Client: What is the target, and where does the binder sit?

Consultant: It is T3SS (YopN, CesT) and YbjN peptide-binding chaperone 1 from Micromonospora, possibly just one domain of it. The binder, a nanobody, sits against a helix end, neighbouring strands and loops, and the C-terminal tail. All structures and outcomes here are computed, so they are plausible but untested.

Client: Here are the sequences, numbered sequentially rather than by an antibody scheme.

Target: MNRTDGKAIAALFEQIGWTCEVVDEHTVVTGYRCPVPGYHYPLLIEVKATPHWVYLRALLQREVSFAARGPVLRLISELNVHSRQAKFLLVQGCVVIQAEVPAVQWHPGVFQDMLQTVCRLGTYSGVEISVLATDLTVGVLFEAVQRRAEEADAHTLLGQPEQELDFDISVNRIQDWSQPSEGDA

Starting nanobody: QVKLEESGGGLVQAGGSLRLSCAASERPSGDFVMAWFRQAPGAEREFVAVIRMSTGSTYYADSVKGRFTISRDNAKVTVYLQMNNLKREDTAVYFCAVGGKWGSKTQLEQYDYWGQGTQVTVSS

Backbone model:
């Protein structure tokens, strides 16, 4: 069995009591509730293998308002100064945490380290990012500045980093994994 | 709101057996897991076993593998824990929990609903 195919990746999750779902031959999805005081912040997690790289990505915040994107970029830039192995990204209006490793270096220890790091970063920063991402007052002011910048150089800022990520976990999958907690809500 | 009711606890001699049950008051929407945790006096609550209700797939803590068996009746939204060859260190309050289909199922923070617990006491 190839160490980077979907079934092999799922076996790594199963070995540590972590339930997941194989989406295709190279992709596994799962989730994690970051335990913060008074709140459990959900991460949607994808592990995706390519011939040369294995990516572990967590969707932390969907639909960052257009006006909040600049402030969010500044915050994640500051957070990234101190993060190791993983980083925050703003991709197609979403905040993600990503770790990656060359496929030849993929093994159970690296998998566990990447997963732990991404979950830890989500736990420490998820609420702050989520609050900032929805602050309409900051967002309105920054939107005006950002619109002018985008008119001047939009393709440089927005068009290129996401083409290799293919990070498109559907809203339906996100809703499905959280449903048991919504019996009364 | 899902409410969980455990039953089947009690006093048993070392080497003996008990069977715990936990019934949910209503079916959670979507796919979900049900699990058993336990808490000994003065200790933190620890993972025992989990079952994915849709598939029957299971995972066990190392300390109970081979002795405990988790099973389900999906139609009744009920989970069972068959505990065999009980030891003194198995003495604890046993809690039933419900959580979502994905994620680390050995961590108590991943679970949304909890029962009140049922006491299991293993005498030597």
């Amino acid at each position: 069995m190839n160490r980077t195919d979907g079934k092999a990746i799922a076996a790594l999750f199963e070995q540590i009591g972590w339930t997941c779902e194989v989406v295709d031959e190279h992709t596994v999805v799962t989730g994690y509730r970051c335990p913060v005081p008074g709140y459990h912040y959900p991460l949607l997690i994808e592990v995706k293998a390519t011939p040369h790289w294995v990516y572990l990505r967590a969707l932390l915040q969907r639909e960052v308002s257009f006006a909040a994107r600049g402030p969010v970029l500044r915050l994640i830039s500051e957070l990234n100064v101190h993060s190791r192995q993983a980083k925050f990204l703003l991709v197609q209006g979403c905040v993600v945490i990503q770790a990656e490793v060359p496929a030849v270096q993929w093994h159970p220890g690296v998998f566990q380290d990447m997963l732990q790091t991404v979950c830890r970063l989500g736990t420490y920063s998820g609420v702050e990012i989520s609050v900032l991402a929805t602050d309409l007052t900051v967002g309105v002011l920054f939107e005006a500045v950002q619109r002018r910048a985008e008119e001047a150089d939009a393709h440089t800022l927005l068009g290129q980093p996401e083409q290799e990520l293919d990070f498109d976990i559907s809203v339906n999958r996100i809703q499905d994994w959280s449903q048991p907690s919504e019996g009364d809500a | 709101q899902v409410k969980l009711e455990e039953s089947g606890g009690g006093l048993v001699q070392a080497g003996g057996s008990l069977r715990l049950s936990c019934a949910a008051s209503e079916r959670p929407s979507g796919d979900f897991v049900m699990a058993w945790f336990r808490q000994a006096p003065g200790a933190e609550r620890e993972f025992v076993a989990v079952i994915r209700m849709s598939t029957g797939s299971t995972y066990y803590a190392d300390s109970v593998k081979g002795r405990f068996t988790i099973s389900r009746d999906n139609a009744k939204v009920t989970v069972y824990l068959q505990m065999n060859n009980l030891k003194r260190e198995d003495t604890a309050v046993y809690f039933c929990a419900v959580g979502g289909k994905w994620g680390s199922k050995t961590q108590l923070e991943q679970y949304d609903y909890w029962g009140q617990g049922t006491q299991v006491t293993v005498s030597s």

What happens with Pro28→Arg, Ser29→Ala and Gly103→Ala in the binder?

Consultant: The modelled interface deteriorates sharply, leaving no reliable pose. In the parent, the best design so far, Gly103 in CDR3 hydrogen-bonds through its backbone to the target's Thr19 and Thr30, while the two CDR1 residues make little or no contact. Even a methyl group might crowd that backbone, though the mutations aren't separated.

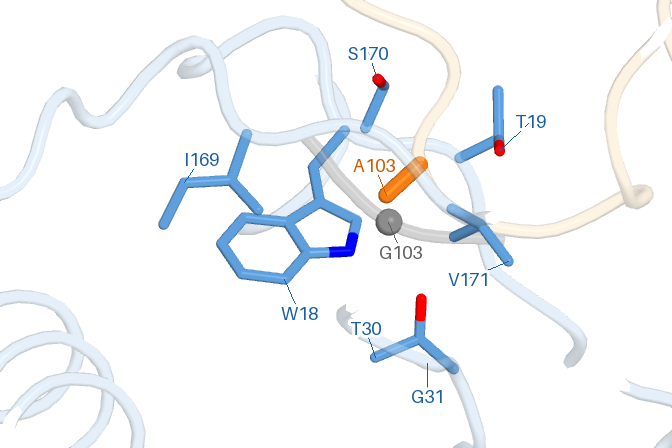
Gly103→Ala near Thr19 and Thr30, with the old side chain gray, the new one orange and target residues blue. Dashes in these pictures mark polar contacts in a single prediction; the discussion ignores those that don't recur across predictions.

Client: And Tyr59→Leu in CDR2?

Consultant: The modelled interface deteriorates. Tyrosine lies against the target's Ile16 and Gly17, whereas leucine reaches only Gly17. The broad ring probably covers this helix end better.

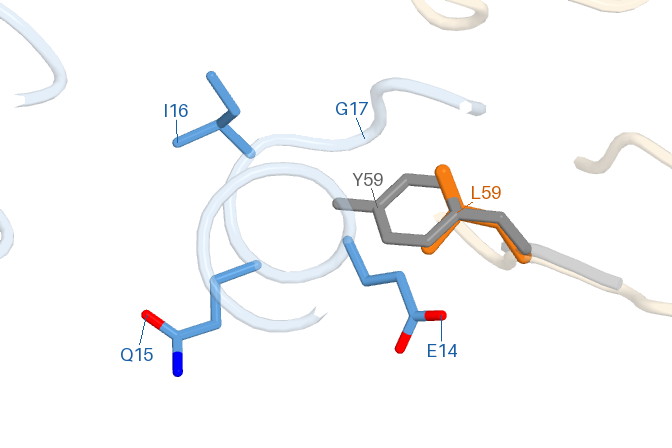
Tyr59→Leu beside the target's Ile16 and Gly17.

Client: What about Ser29→Glu, Gly99→Trp and Gly103→Asn?

Consultant: This variant brings a severe deterioration, and the model cannot place it with confidence. Ser29 only grazes the target's Pro180 in the parent, and Gly99 has no stable contact. Gly103 is again a suspect, but a bulky tryptophan could also distort CDR3.

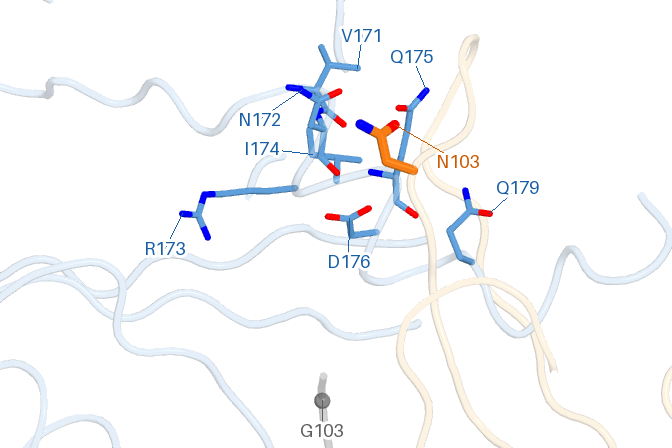
Gly103→Asn laid onto the parent's pose, with target residues Val171 to Asp176 and Gln179.

Client: What do Pro28→Phe, Ser29→Arg and Asp31→Pro do in CDR1?

Consultant: The modelled interface holds about level. Phe28 gains contact with the target's Pro180, Arg29 pairs backbones with Ser181 and touches Ala185, and position 31 stays unengaged. The binder's Glu26 also comes near the target's like-charged Glu182, which may offset the gains. The parent stays.

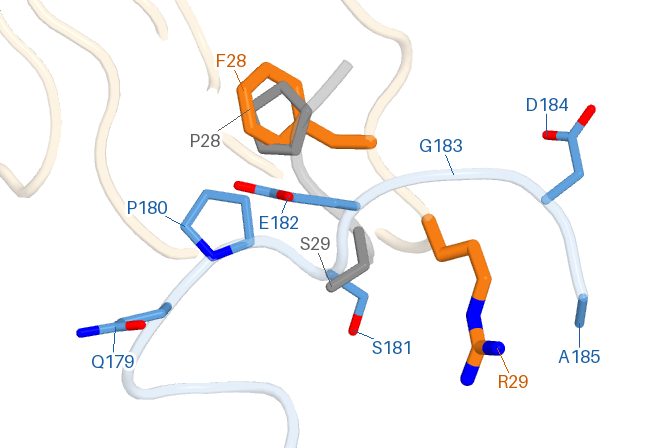
Ser29→Arg and Pro28→Phe along the target's Gln179 to Ala185.

Client: And Val33→Thr, also in CDR1?

Consultant: The modelled interface improves, making this the new parent. Valine has no lasting target contact; threonine, similar in shape but carrying a hydroxyl, just brushes the target's Thr19. The pose also shifts, and so faint a contact hardly explains the gain.

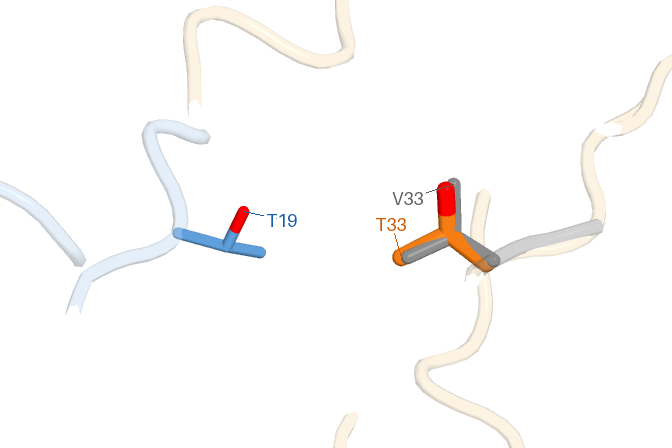
Val33→Thr near the target's Thr19.

Client: How about Gly103→Phe, Lys105→Leu and Gln107→Phe?

Consultant: A steep deterioration follows, with no dependable pose. In the parent, Gly103 bonds to the target's Thr19 and Thr30, Lys105 pairs backbones with Gly17, and Gln107 hydrogen-bonds to Tyr32. Large hydrophobic groups plausibly disrupt this polar network, though no single mutation can be blamed.

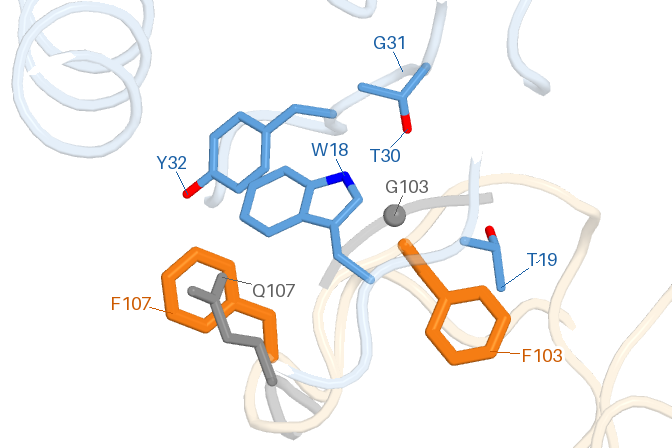
Gly103→Phe and Gln107→Phe near the target's Thr19, Thr30 and Tyr32.

Client: What does Pro28→Leu do?

Consultant: It improves the modelled interface and is carried forward. Proline makes no consistent contact, while leucine lightly touches the target's tail from Pro180 to Gly183. The binder's Arg27 gains a backbone hydrogen bond with Gly183 and its Phe32 meets Pro180, although Asp31 nears the target's like-charged Glu21. Removing proline's constraint may let CDR1 settle against the tail.

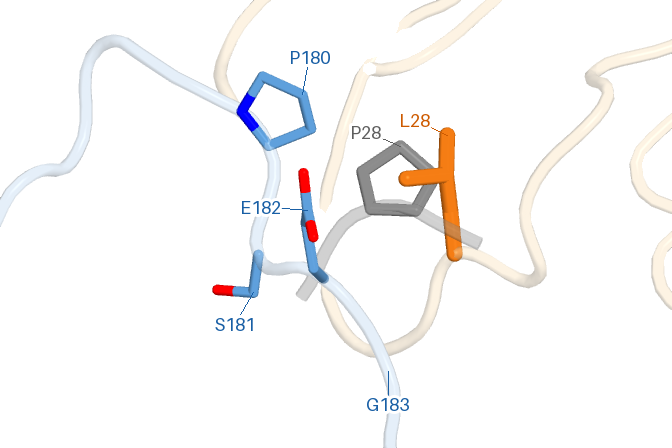
Pro28→Leu beside the target's Pro180 to Gly183, with the old binder laid onto the new pose.

Client: And Ser104→Asn, Glu109→Asp and Asp112→Ser in CDR3?

Consultant: Together they improve the modelled interface, and all three enter the parent. Asn104 keeps serine's contacts with the target's Trp18 and Tyr32. The shorter Asp109 retains Pro35 and adds hydrogen bonds to Arg33 and His40. Ser112 gives up a salt bridge with Arg33 but still bonds to Gln179, and the binder's Gly100 loses its backbone bond to Ser178. Asp109's new bonds could explain the gain, but no variant isolates them.

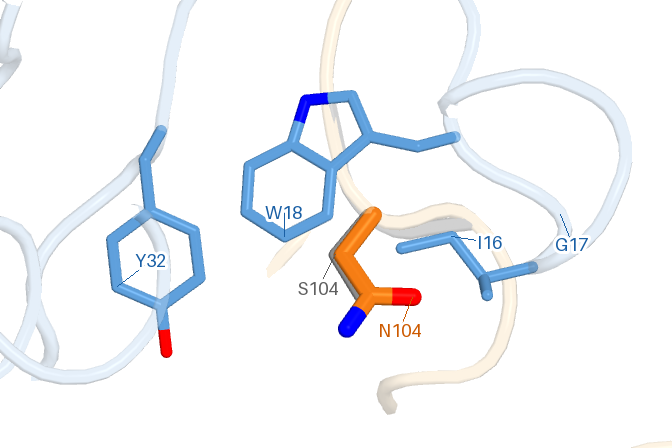
Ser104→Asn beside the target's Trp18 and Tyr32.

Client: What about Asn104→Phe?

Consultant: The modelled interface deteriorates markedly. Phenylalanine still touches the target's Trp18 and Tyr32, but the binder loses the hydrogen bonds from Gln107 to Tyr32 and from Asp109 to His40. The ring probably displaces a loop that accommodates serine or asparagine.

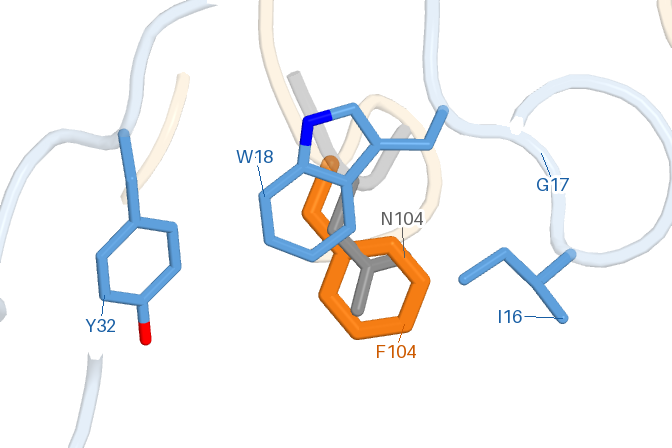
Asn104→Phe beside the target's Trp18 and Tyr32.

Client: And Tyr113→Phe?

Consultant: There is no appreciable change, so tyrosine stays. Either ring rests against the target's Pro180, suggesting that the hydroxyl contributes little in this parent.

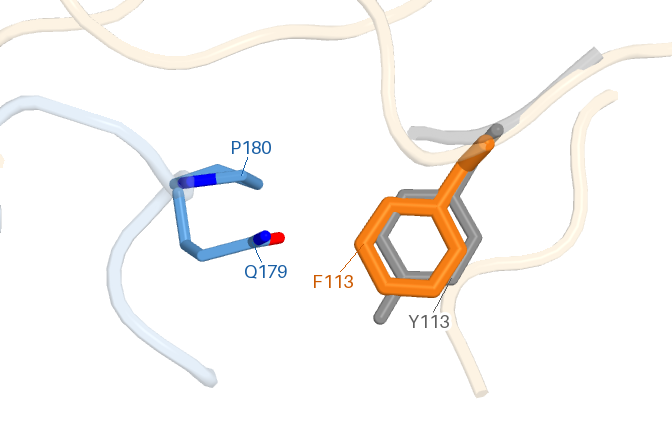
Tyr113→Phe near the target's Gln179 and Pro180.

Client: How does Gln110→Leu fare?

Consultant: The modelled interface deteriorates drastically, and no credible pose remains. Glutamine lies against the target's Tyr32 and Arg33 and hydrogen-bonds to the Arg33 backbone. Leucine's side chain cannot make that bond, so the amide is probably an anchor.

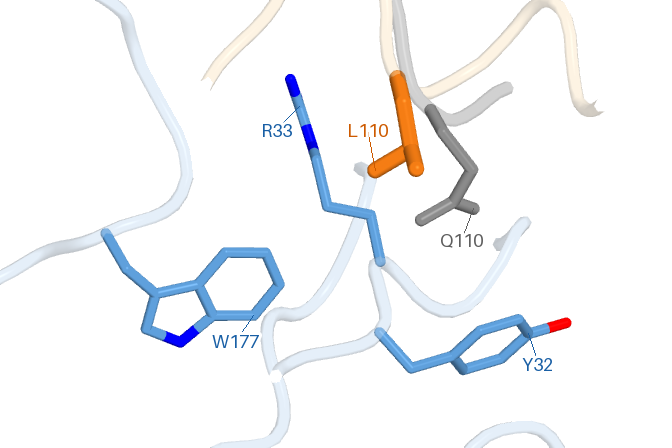
Gln110→Leu near the target's Tyr32, Arg33 and Trp177.

Client: What happens with Tyr113→Asp?

Consultant: The modelled interface is essentially unchanged, and the parent is kept. Aspartate loses the ring's contact with the target's Pro180. The binder's Ser112 also lets go of Gln179 and its Leu28 of Glu182, while Gly100 regains its backbone bond with Ser178. These tail contacts seem interchangeable.

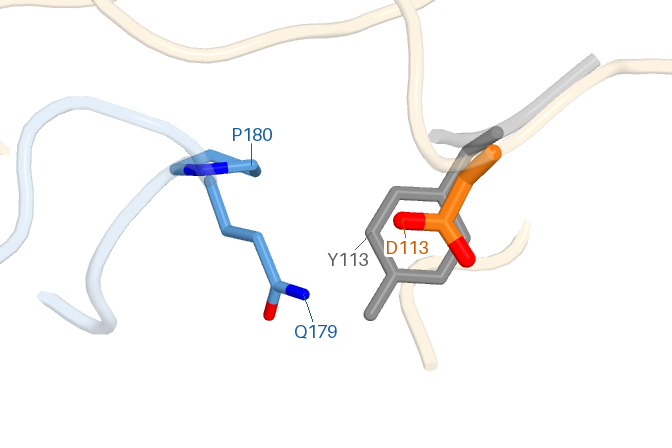
Tyr113→Asp near the target's Gln179 and Pro180.

Client: And Arg52→Tyr, Trp102→Ser and Asp109→Leu?

Consultant: The deterioration is large, with the binder's placement left uncertain. In the parent, Arg52 bonds to the target's Cys20 backbone and forms a salt bridge with Glu21. Trp102 covers Cys20, Glu21, Val29, Thr30, Leu44 and Trp177, and Asp109 bonds to His40. Losing the charges or the large hydrophobic surface could each be responsible.

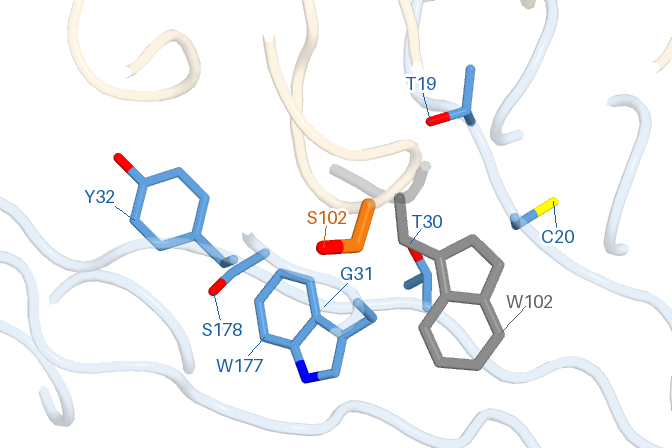
Trp102→Ser laid onto the parent's pose, near the target's Cys20, Thr30 and Trp177.

Client: What about Trp102→Phe?

Consultant: The modelled interface stays much the same, so tryptophan remains. Phenylalanine covers the same target patch, adds Ile174 and pairs backbones with Trp177. The binder's Lys101 takes over the Glu21 salt bridge from Arg52, and Gly103 trades its bond to Thr30 for one to Gly31. Either aromatic ring appears to fill this site.

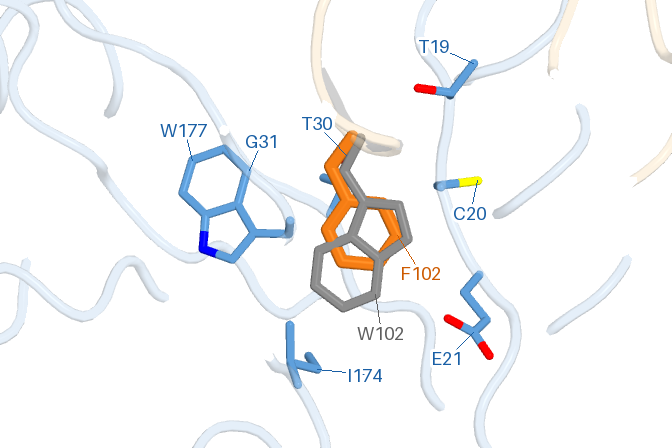
Trp102→Phe among the target's Cys20, Glu21, Thr30, Ile174 and Trp177.

Client: And Gln107→Trp?

Consultant: That makes the modelled interface deteriorate greatly. Glutamine hydrogen-bonds to the target's Tyr32, whereas tryptophan finds no persistent contact, and the binder's Asp109 loses His40 too. As at position 104, added bulk seems to unsettle neighbouring residues.

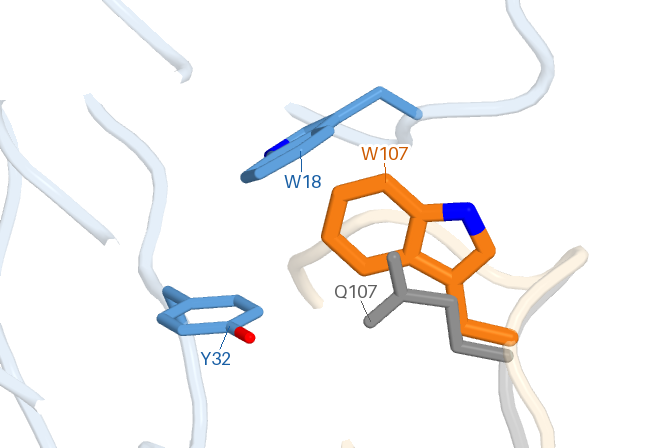
Gln107→Trp near the target's Trp18 and Tyr32.

Client: What do Arg52→Lys, Tyr59→Ile and Tyr113→His do?

Consultant: The modelled interface deteriorates. Lys52 keeps the bond to the target's Cys20 backbone but lacks the Glu21 salt bridge. Ile59 touches Glu14 and Gly17, losing tyrosine's Ile16 contact and its hydrogen bond to the Gln15 backbone. His113 leaves Pro180, and the binder's Asp109 loses its bond to His40. The earlier leucine result points toward position 59, without excluding the others.

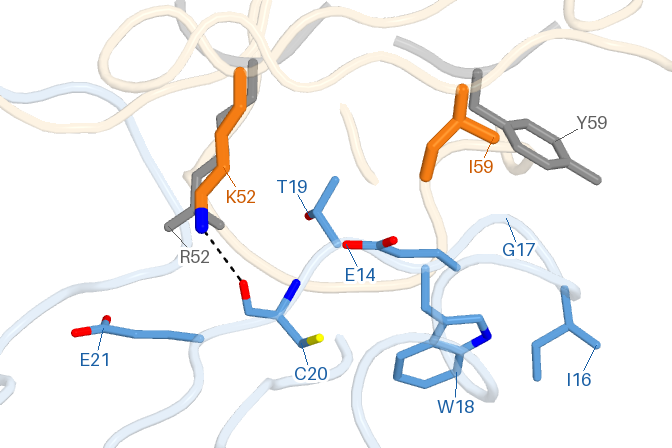
Tyr59→Ile and Arg52→Lys near the target's Glu14, Ile16, Gly17, Cys20 and Glu21.

Client: And Gly99→Met?

Consultant: The modelled interface deteriorates heavily. Both residues merely skim the target's Pro180, but elsewhere the binder loses Arg52's salt bridge with Glu21 and Tyr59's bond to Gln15, while Lys105 gains a salt bridge with Glu14. A side chain here may reshape CDR3, which would also fit the variant containing Trp99.

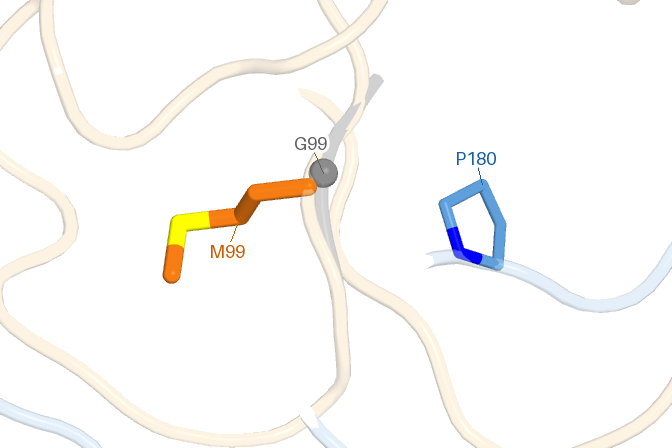
Gly99→Met near the target's Pro180.

Client: Which design is best overall?

Consultant: The one carrying Pro28→Leu, Val33→Thr, Ser104→Asn, Glu109→Asp and Asp112→Ser. Its modelled interface is confidently predicted and greatly improved over the start.

Final nanobody: QVKLEESGGGLVQAGGSLRLSCAASERLSGDFTMAWFRQAPGAEREFVAVIRMSTGSTYYADSVKGRFTISRDNAKVTVYLQMNNLKREDTAVYFCAVGGKWGNKTQLDQYSYWGQGTQVTVSS

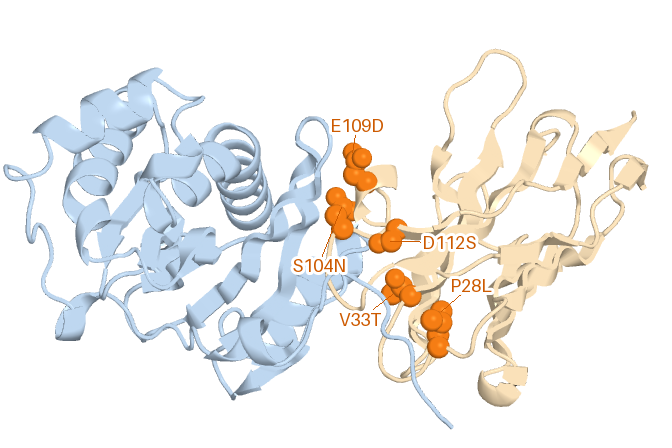
The final complex, with the target pale blue, the binder pale orange and side chains that differ from the start as orange spheres.

Client: So what does this target want from a binder?

Consultant: The predictions favor an interface carried by CDR3. Binder position 102 suits an aromatic ring, tryptophan or phenylalanine, against the target patch around Val29, Leu44 and Trp177. Beside it, Gly103 and Lys105 offer backbone bonds to Thr19 and Gly17; glycine looks safest at 103, though it is only ever replaced alongside other mutations.

They also favor glutamines at 107 and 110 for hydrogen bonds to the target's Tyr32 and Arg33, and a small polar residue at 104. Asp109, facing His40, and Ser112 are supported only as part of a combined change. In CDR2, Tyr59 suits the helix end and Arg52 complements Glu21. In CDR1, Leu28 and Thr33 help despite light contacts, while position 113 in CDR3 is tolerant.

The predictions argue against bulk at 99, 104 and 107, leucine at 110, and aliphatic replacements at 59. Above all, they favor preserving the hydrogen bonds along CDR3 over adding hydrophobic surface.